How does an antibody grip a patch of protein where acidic and basic side chains sit among histidines and a tryptophan? Any polar group it covers gives up water and needs a new partner. That is the problem posed by a helix and its neighboring loops and strands on a bacterial secondary thiamine-phosphate synthase enzyme.

The target sequence is: MLRQATQRLDIATQGRGLIAFTDSVRNWLHGEHFTTGLLTVFCRHTSASLLIQENADPDVCRDLIRFFDVIAPEDETRYIHRAEGPDDMPAHIRSALTATQLSIPIVEGRLVLGTWQGLYLFEHRRAPHRREIVLHVIGE

The starting antibody Fv is: VH: QVQLQESGPGLVKPSETLSLTCTVSGGSVSSAILSWIRQPPGKGLEWIGYIQTIGTTNYNPSLRSRVTISVDTSKNQFSLKLSSVTAADTAVYYCAREYYGYSGDDPPEEIWGQGTMVTVSS VL: DIQMTQSPSSLSASVGDRVTITCQASQDVKKWLNWYQQKPGKAPKLLIYDASKLQTGVPSRFSGSGSGTDFTFTISSLQPEDIATYYCQQGNAGIYTFGLGTKVDIK

Backbone model:
């Protein structure tokens, strides 16, 4: 019999960066005891986004942030949309180039993430924010 | 390394609310599955429910209308409230922490408190 | 609500004997079944999780098997320190139910 579960995560951010939340999701699913299923992770924002990325070397995350600084710089001369500060349009671009949602299978009672894969919230704004991530599982 | 300790009144009057706190040391309440279990004298174990810091709660259906479990991350504690108690609620109350980390190939970390006796009597 | 029928309620055996305890769930609980040991005056200790997996630090004489509704717990060679009450616990869909327990004594 298929069943469903949902949960909301409220993640505090302290400026641009990648915030791991793999642990919260794994333990939540452990409590729900799905054996086989599909997890959807949804970011309810346009200036933050999601990645599955390497969880071992923090320099990977630092290099990713630097890369996006190059391709979507805080250069107000490049953008028509400037009403919400110099980092707003860059954040929208970075979000458009990354994921709004992730889909992760559940097999034999666990997420099928590889050893080096972590779940990340990618905060694109410089100011602190609280970001809402919705989790939805369907399975047995 | 991780240790749990239950605390609260050992005697509660009928119709009042039983209130217990579990203090976690050597580990964090964050992300973990934080449970309450009870055992009436000379009888078996009864699961009460659990909470996780992300907001999930699951309660034993037979107790759900009277149970509230909460967590205070700043104090590294979680709590049980059981309302409208009767003599049937007399039991040893245990708290427990289960943590499922990293790859999922490792066993869960599971630690119980030593238990605290709560007697419901006029 | 899922009911757990644990058998027997008590048993006595000699050191070295093979001991078998069973649990039957009223509904399919998949692999979400644990086995606990409780000594008098102590908190329960997890021995077996996910029906058959041995918890860290637990001697290999303890084992579990089964899935769905029928589960078996075995002590391959009973030792004096194994005197305790043993409980199964199902956890399907995050709602937990313990069996009534099996008291194991040495003859």
């Amino acid at each position: 019999m298929l069943r469903q579960a949902t949960q909301r995560l409220d993640i505090a951010t302290q400026g641009r960066g990648l915030i791991a939340f793999t642990d919260s999701v794994r333990n939540w699913l452990h409590g729900e005891h799905f054996t086989t299923g599909l997890l959807t992770v949804f970011c309810r924002h346009t200036s933050a986004s999601l990645l599955i990325q390497e969880n071992a070397d923090p320099d990977v995350c630092r290099d990713l942030i630097r890369f996006f600084d190059v391709i979507a710089p805080e250069d107000e001369t490049r953008y028509i949309h400037r009403a919400e500060g110099p980092d707003d349009m860059p954040a929208h671009i970075r979000s458009a180039l990354t994921a709004t949602q992730l889909s992760i299978p559940i097999v034999e009672g666990r997420l099928v993430l590889g050893t080096w894969q972590g779940l990340y919230l990618f905060e694109h704004r410089r100011a602190p924010h609280r970001r809402e991530i919705v989790l939805h599982v369907i399975g047995e | 390394q991780v240790q749990l300790q239950e605390s609260g009144p050992g005697l509660v009057k009928p119709s009042e609310t039983l209130s217990l706190t579990c203090t976690v040391s050597g580990g964090s309440v964050s992300s973990a599955i934080l449970s309450w279990i009870r055992q009436p004298p000379g009888k078996g174990l009864e699961w009460i429910g659990y909470i996780q810091t992300i907001g999930t709660t699951n309660y034993n259906p037979s107790l759900r209308s009277r149970v509230t479990i909460s967590v205070d991350t700043s104090k590294n504690q979680f709590s049980l409230k059981l309302s409208s108690v009767t003599a049937a609620d007399t039991a040893v109350y245990y708290c427990a922490r289960e943590y499922y980390g990293y790859s999922g190939d490792d066993p869960p970390e599971e630690i119980w408190g030593q238990g605290t006796m709560v007697t419901v009597s006029s | 609500d899922i009911q757990m029928t644990q058998s027997p309620s008590s048993l006595s055996a000699s050191v070295g004997d093979r001991v078998t305890i069973t649990c039957q769930a009223s509904q399919d609980v998949k692999k979400w079944l644990n086995w606990y040991q409780q000594k008098p005056g102590k908190a329960p200790k997890l021995l077996i999780y996910d029906a058959s997996k041995l918890q860290t630090g637990v001697p290999s004489r303890f084992s579990g098997s089964g899935s769905g509704t029928d589960f078996t717990f075995t002590i391959s060679s009973l030792q004096p320190e194994d005197i305790a009450t043993y409980y199964c616990q199902q956890g399907n869909a995050g709602i937990y139910t313990f069996g009534l327990g099996t008291k194991v004594d040495i003859k």

Numbering runs sequentially along each chain. Antibody residues are marked heavy or light, and all others are the target's. Every structure and binding effect here is a model prediction, and experiments might show something different.

We begin with heavy S31R/D105G. Heavy Ser31 rests on Asp23 and hydrogen bonds to Ser24, while heavy Asp105 grazes Arg110. Once these replacements are made, the predicted interaction is severely undermined. No reliable pose emerges, perhaps because arginine is too bulky for the serine's place.

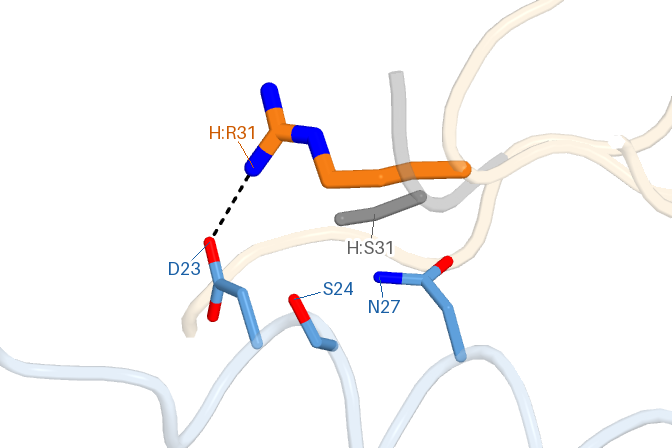
Heavy S31R beside Asp23, Ser24 and Asn27, with the old side chain gray, the new one orange and target residues blue. Here and below, any dashes link polar atoms that lie close in one sampled model; the description keeps to bonds found in a majority of the models.

Round two tries heavy T56S with light K31L. The threonine hydrogen bonds to Gln7 and Trp28 and packs on the latter, and the lysine bonds to the Glu108 backbone. When the pair is introduced, predicted binding improves, giving a new running best. The serine only brushes the target, the leucine packs against Glu108, and heavy Glu98 comes off His30. Arg110 gains a backbone hydrogen bond from heavy Gly104 and a salt bridge with light Asp50, which may outweigh its new proximity to positively charged light Lys53.

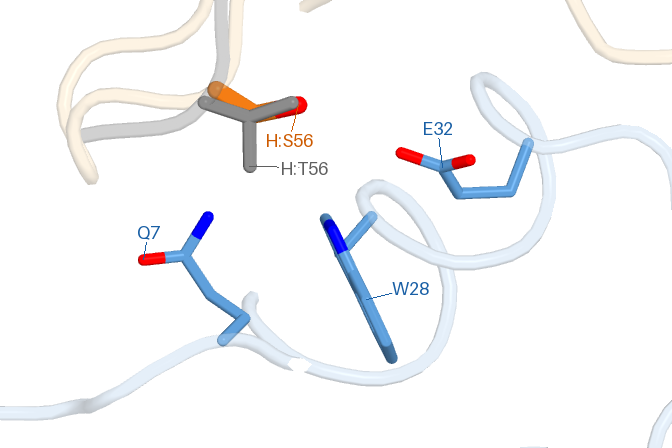
Heavy T56S with Gln7, Trp28 and Glu32.

Next comes heavy E98H/Y102E with light W32Q. The heavy residues skim Asn27 and Arg26, while light Trp32 packs on His33 and Gly109 and hydrogen bonds to Thr35 and the His33 backbone. The thing to know about this set is that it greatly weakens the modelled interaction. No dependable pose remains, and losing the broad indole ring is a likely cause.

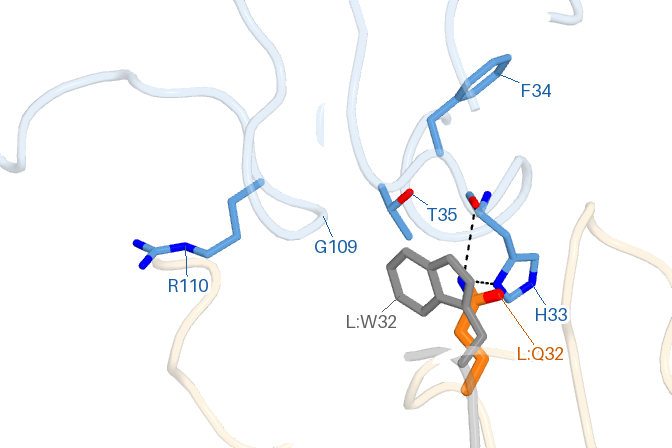
Light W32Q with His33, Thr35 and Gly109.

In heavy I33L/Y99D, the isoleucine sits against His30, and the tyrosine bonds to Asp23 and lies on Asn27. Once both are replaced, the computed interaction is badly undermined. Leucine still reaches His30, but the aspartate holds nothing, possibly repelled by Asp23. Heavy Tyr100's backbone bond to Asn27 and the Arg110 salt bridge also vanish.

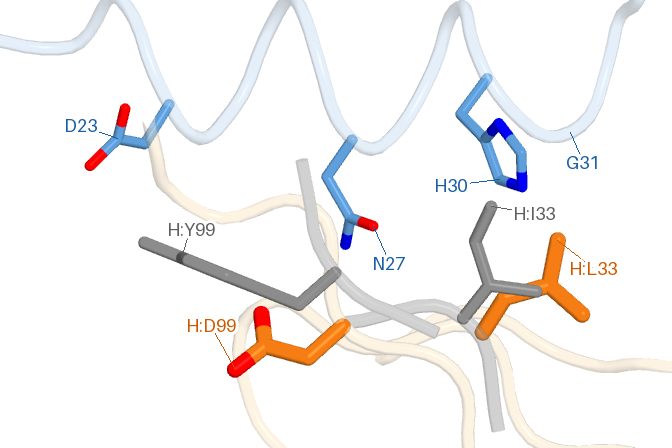
Heavy I33L/Y99D with Asp23, Asn27 and His30.

Heavy G104A with light Y49S alters the glycine bonded to Arg110 and a framework tyrosine that grazes it. When these enter the running best, predicted binding declines. The alanine barely meets Arg110, the serine has no steady contact, and the salt bridge is lost, suggesting a looser hold on the arginine.

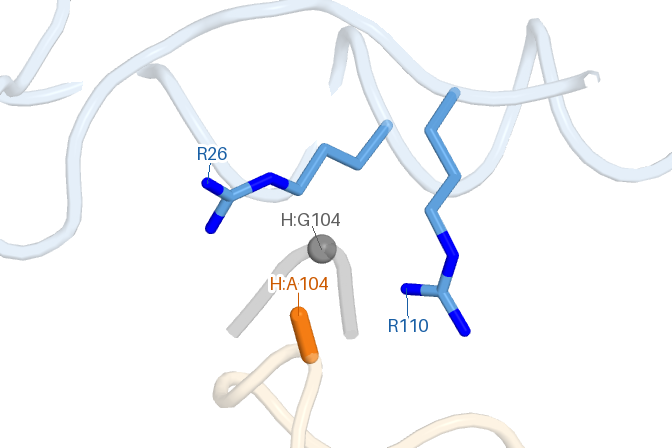
Heavy G104A with Arg26 and Arg110.

Round six combines heavy Y99E with light G94D/Y96G. Heavy Tyr99 holds Asp23 and Asn27, light Gly94 skims Gly31, Glu32 and His33, and light Tyr96 packs on His33. This combination sharply weakens the predicted interaction. There is no credible pose, plausibly because two rings disappear while new acids approach acidic target residues.

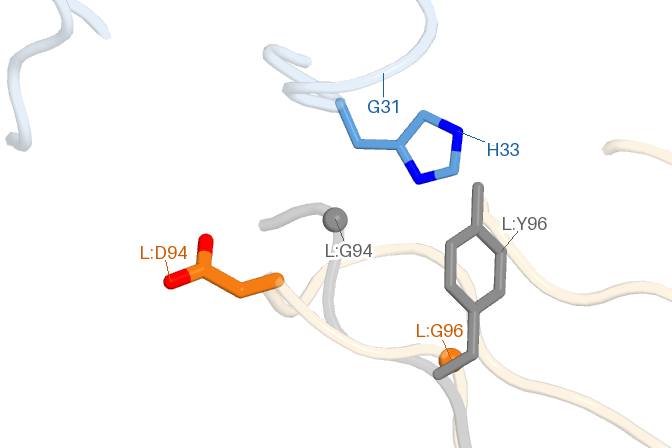
Light G94D/Y96G overlaid on the earlier pose, near Gly31 and His33.

Heavy Y50T comes with light Y49F/G91N. Heavy Tyr50 covers Gly31 and bonds to its backbone, light Tyr49 brushes Arg110, and light Gly91 bonds through its backbone to His33. Once these are made, the modelled interaction is severely undermined, with no settled pose. Threonine may fall short of Gly31, or asparagine may crowd His33.

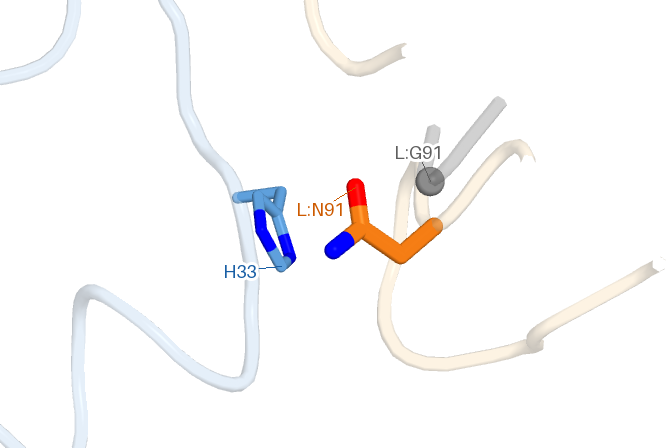
Light G91N beside His33.

Heavy Y50F/I54P/S56A changes the tyrosine over Gly31, an isoleucine packed against Gln7, Leu9 and Trp28, and the lightly touching serine. When they are introduced, predicted binding declines steeply. Phenylalanine covers Gly31 without the hydrogen bond, proline and alanine barely reach the target, and Arg110 swaps light Asp50 for heavy Asp105. Losing the isoleucine's hydrophobic packing probably contributes.

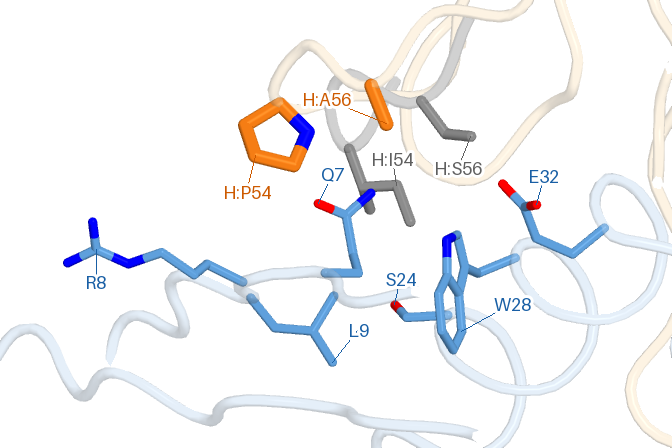
Heavy I54P/S56A with Gln7, Leu9 and Trp28.

Light N92P/G94T replaces two residues that only skim the target, at His33 and along Gly31 to His33 respectively. The pair greatly weakens the computed interaction and leaves no reliable pose. Such faint contacts explain little, though the loop's shape may be disturbed.

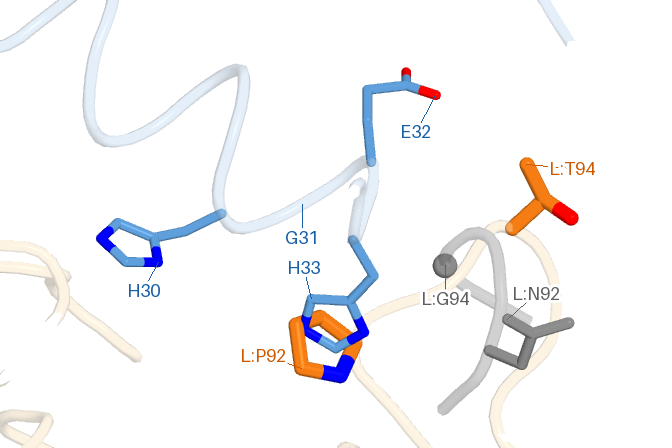
Light N92P/G94T overlaid on the earlier pose, near Gly31, Glu32 and His33.

Round ten takes heavy Y99E with light L31N/Y96V, replacing the tyrosine at Asp23 and Asn27, the leucine on Glu108 and the tyrosine on His33. Once they are in, the predicted interaction is badly undermined. No convincing pose appears, and charge repulsion and lost packing are both suspects.

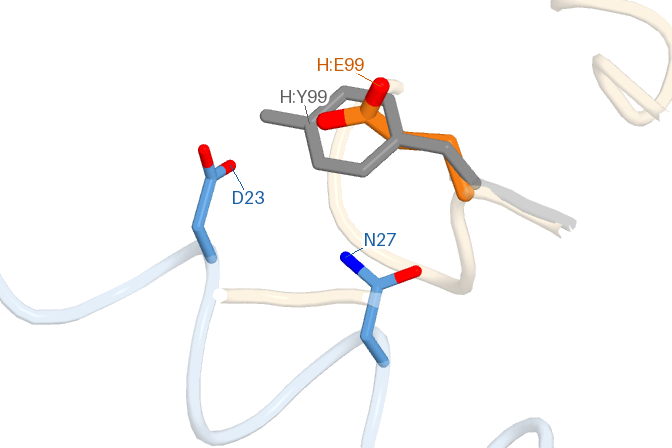
Heavy Y99E overlaid on the earlier pose, near Asp23 and Asn27.

Heavy Y50W/Y99Q with light L31I revisits the residues on Gly31, on Asp23 and Asn27, and on Glu108. When these are introduced, predicted binding holds roughly steady, and the running best stays. Tryptophan packs on Gly31, while glutamine and isoleucine merely graze their neighbors. Heavy Gln52 gains a bond to the Trp28 backbone and heavy Glu98 returns to His30, perhaps offsetting the losses.

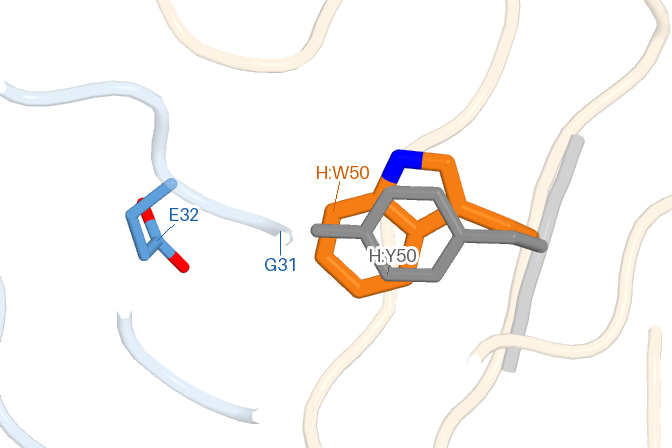
Heavy Y50W with Gly31 and Glu32.

Heavy Y50D/G101R with light G94A changes the ring on Gly31 and two glycines, the heavy one brushing Asp23 and Arg26, the light one Gly31 to His33. This trio sharply weakens the modelled interaction, leaving no trustworthy pose. The ring may be missed, or the glycine sites may lack room.

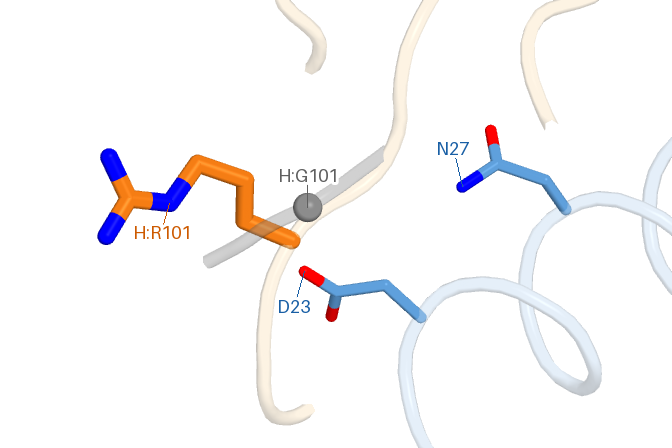
Heavy G101R with Asp23 and Asn27.

Heavy S56T/Y99N replaces the serine skimming Gln7, Trp28 and Glu32 and the tyrosine at Asp23 and Asn27. Once both are made, the predicted interaction is severely undermined. Yet threonine regains its original contacts, and asparagine bonds to Asn27. Losing Asp23 cannot be the whole explanation, since the glutamine variant lost it too.

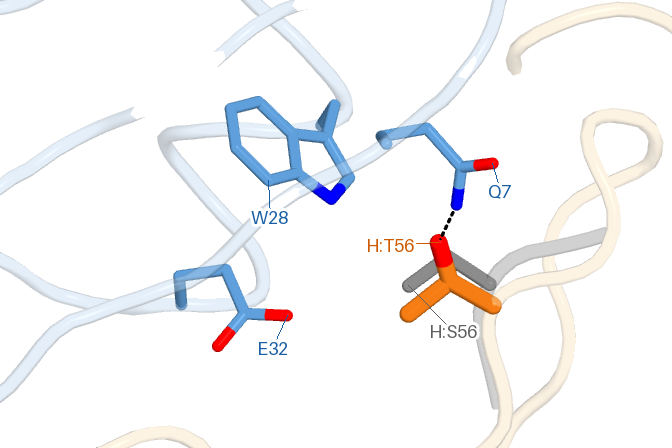
Heavy S56T with Gln7, Trp28 and Glu32.

Round fourteen pairs heavy S56T with light G94S, both at lightly touching positions, near Trp28 and Gly31 respectively. When they enter the running best, computed binding declines steeply, with no reliable pose. The starting design docked with this threonine, so suspicion falls on losing the glycine.

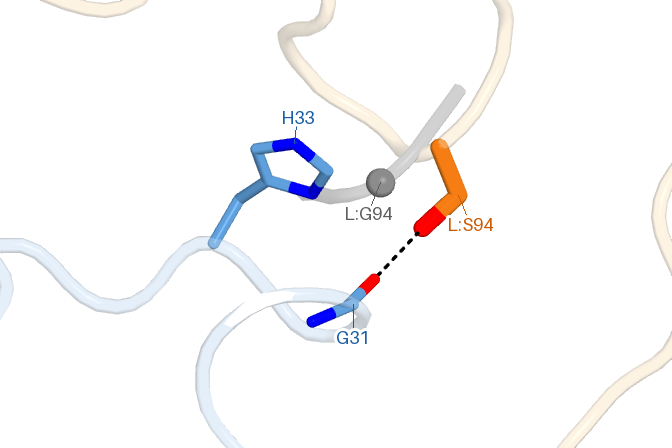
Light G94S with Gly31 and His33.

Now consider heavy T57E/G104D with light A93P. The threonine has no steady contact, the glycine's backbone bonds to Arg110, and the alanine packs on Arg3. This set strengthens the predicted interaction and becomes the running best. The glutamate stays clear of the target, proline keeps the Arg3 contact, and aspartate retains the backbone bond while also packing on Arg110. An acid may suit that arginine, and proline may steady its loop, but neither is tested alone.

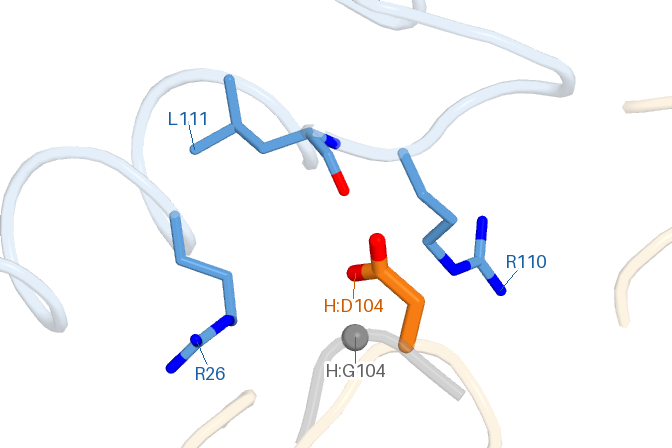
Heavy G104D with Arg26, Arg110 and Leu111.

Heavy S31H with light W32N/G91Q replaces the serine bonded to Ser24, the tryptophan spanning His33, Thr35 and Gly109, and the glycine bonded to His33. Once these are made, the modelled interaction is badly undermined. No pose is convincing, plausibly because two small residues grow while a large ring is lost.

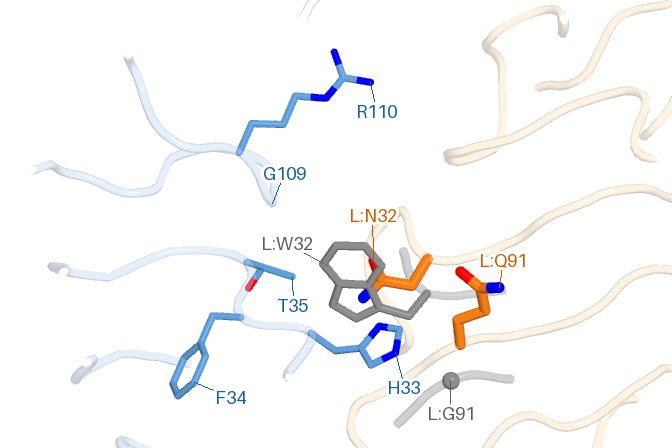
Light W32N/G91Q with His33, Thr35 and Gly109.

The overall best carries heavy T56S/T57E/G104D and light K31L/A93P. It is predicted to bind far better than the start, with moderate confidence in its interface.

Its sequence is: VH: QVQLQESGPGLVKPSETLSLTCTVSGGSVSSAILSWIRQPPGKGLEWIGYIQTIGSENYNPSLRSRVTISVDTSKNQFSLKLSSVTAADTAVYYCAREYYGYSDDDPPEEIWGQGTMVTVSS VL: DIQMTQSPSSLSASVGDRVTITCQASQDVKLWLNWYQQKPGKAPKLLIYDASKLQTGVPSRFSGSGSGTDFTFTISSLQPEDIATYYCQQGNPGIYTFGLGTKVDIK

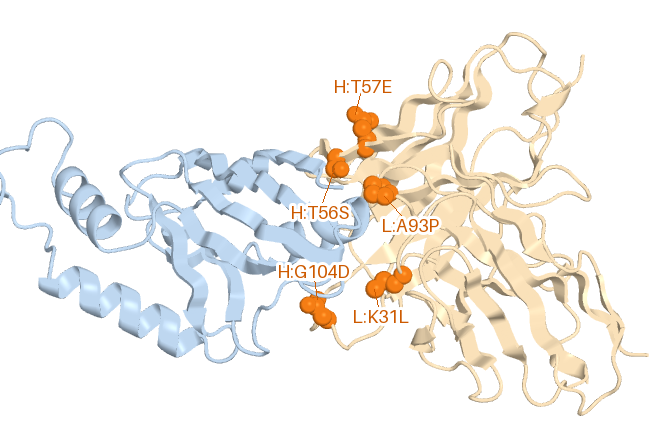
The final complex, target pale blue and antibody pale orange, with side chains that differ from the start as orange spheres.

So what does this target want? Because replacements always came in groups, the lessons for single positions are inferences. The predictions favor aromatic rings around His33, from light Trp32 and Tyr96, and a tyrosine or tryptophan at heavy 50 over Gly31. They favor hydrophobic packing from heavy Ile54 against Leu9 and Trp28, and from heavy Ile33 against His30. Heavy Tyr99 and Tyr100 cover the helix from Asp23 to His30, although glutamine at heavy 99 is tolerated in one combination. Arg110 appears best served by acidic neighbors, light Asp50 and heavy Asp104.

The predictions also favor keeping heavy Ser31 and Ser56 small, and leaving light Gly91 and Gly94 as glycines. They argue against placing an acid at heavy 99, near Asp23, and against shrinking the rings that cover His33 and Gly31.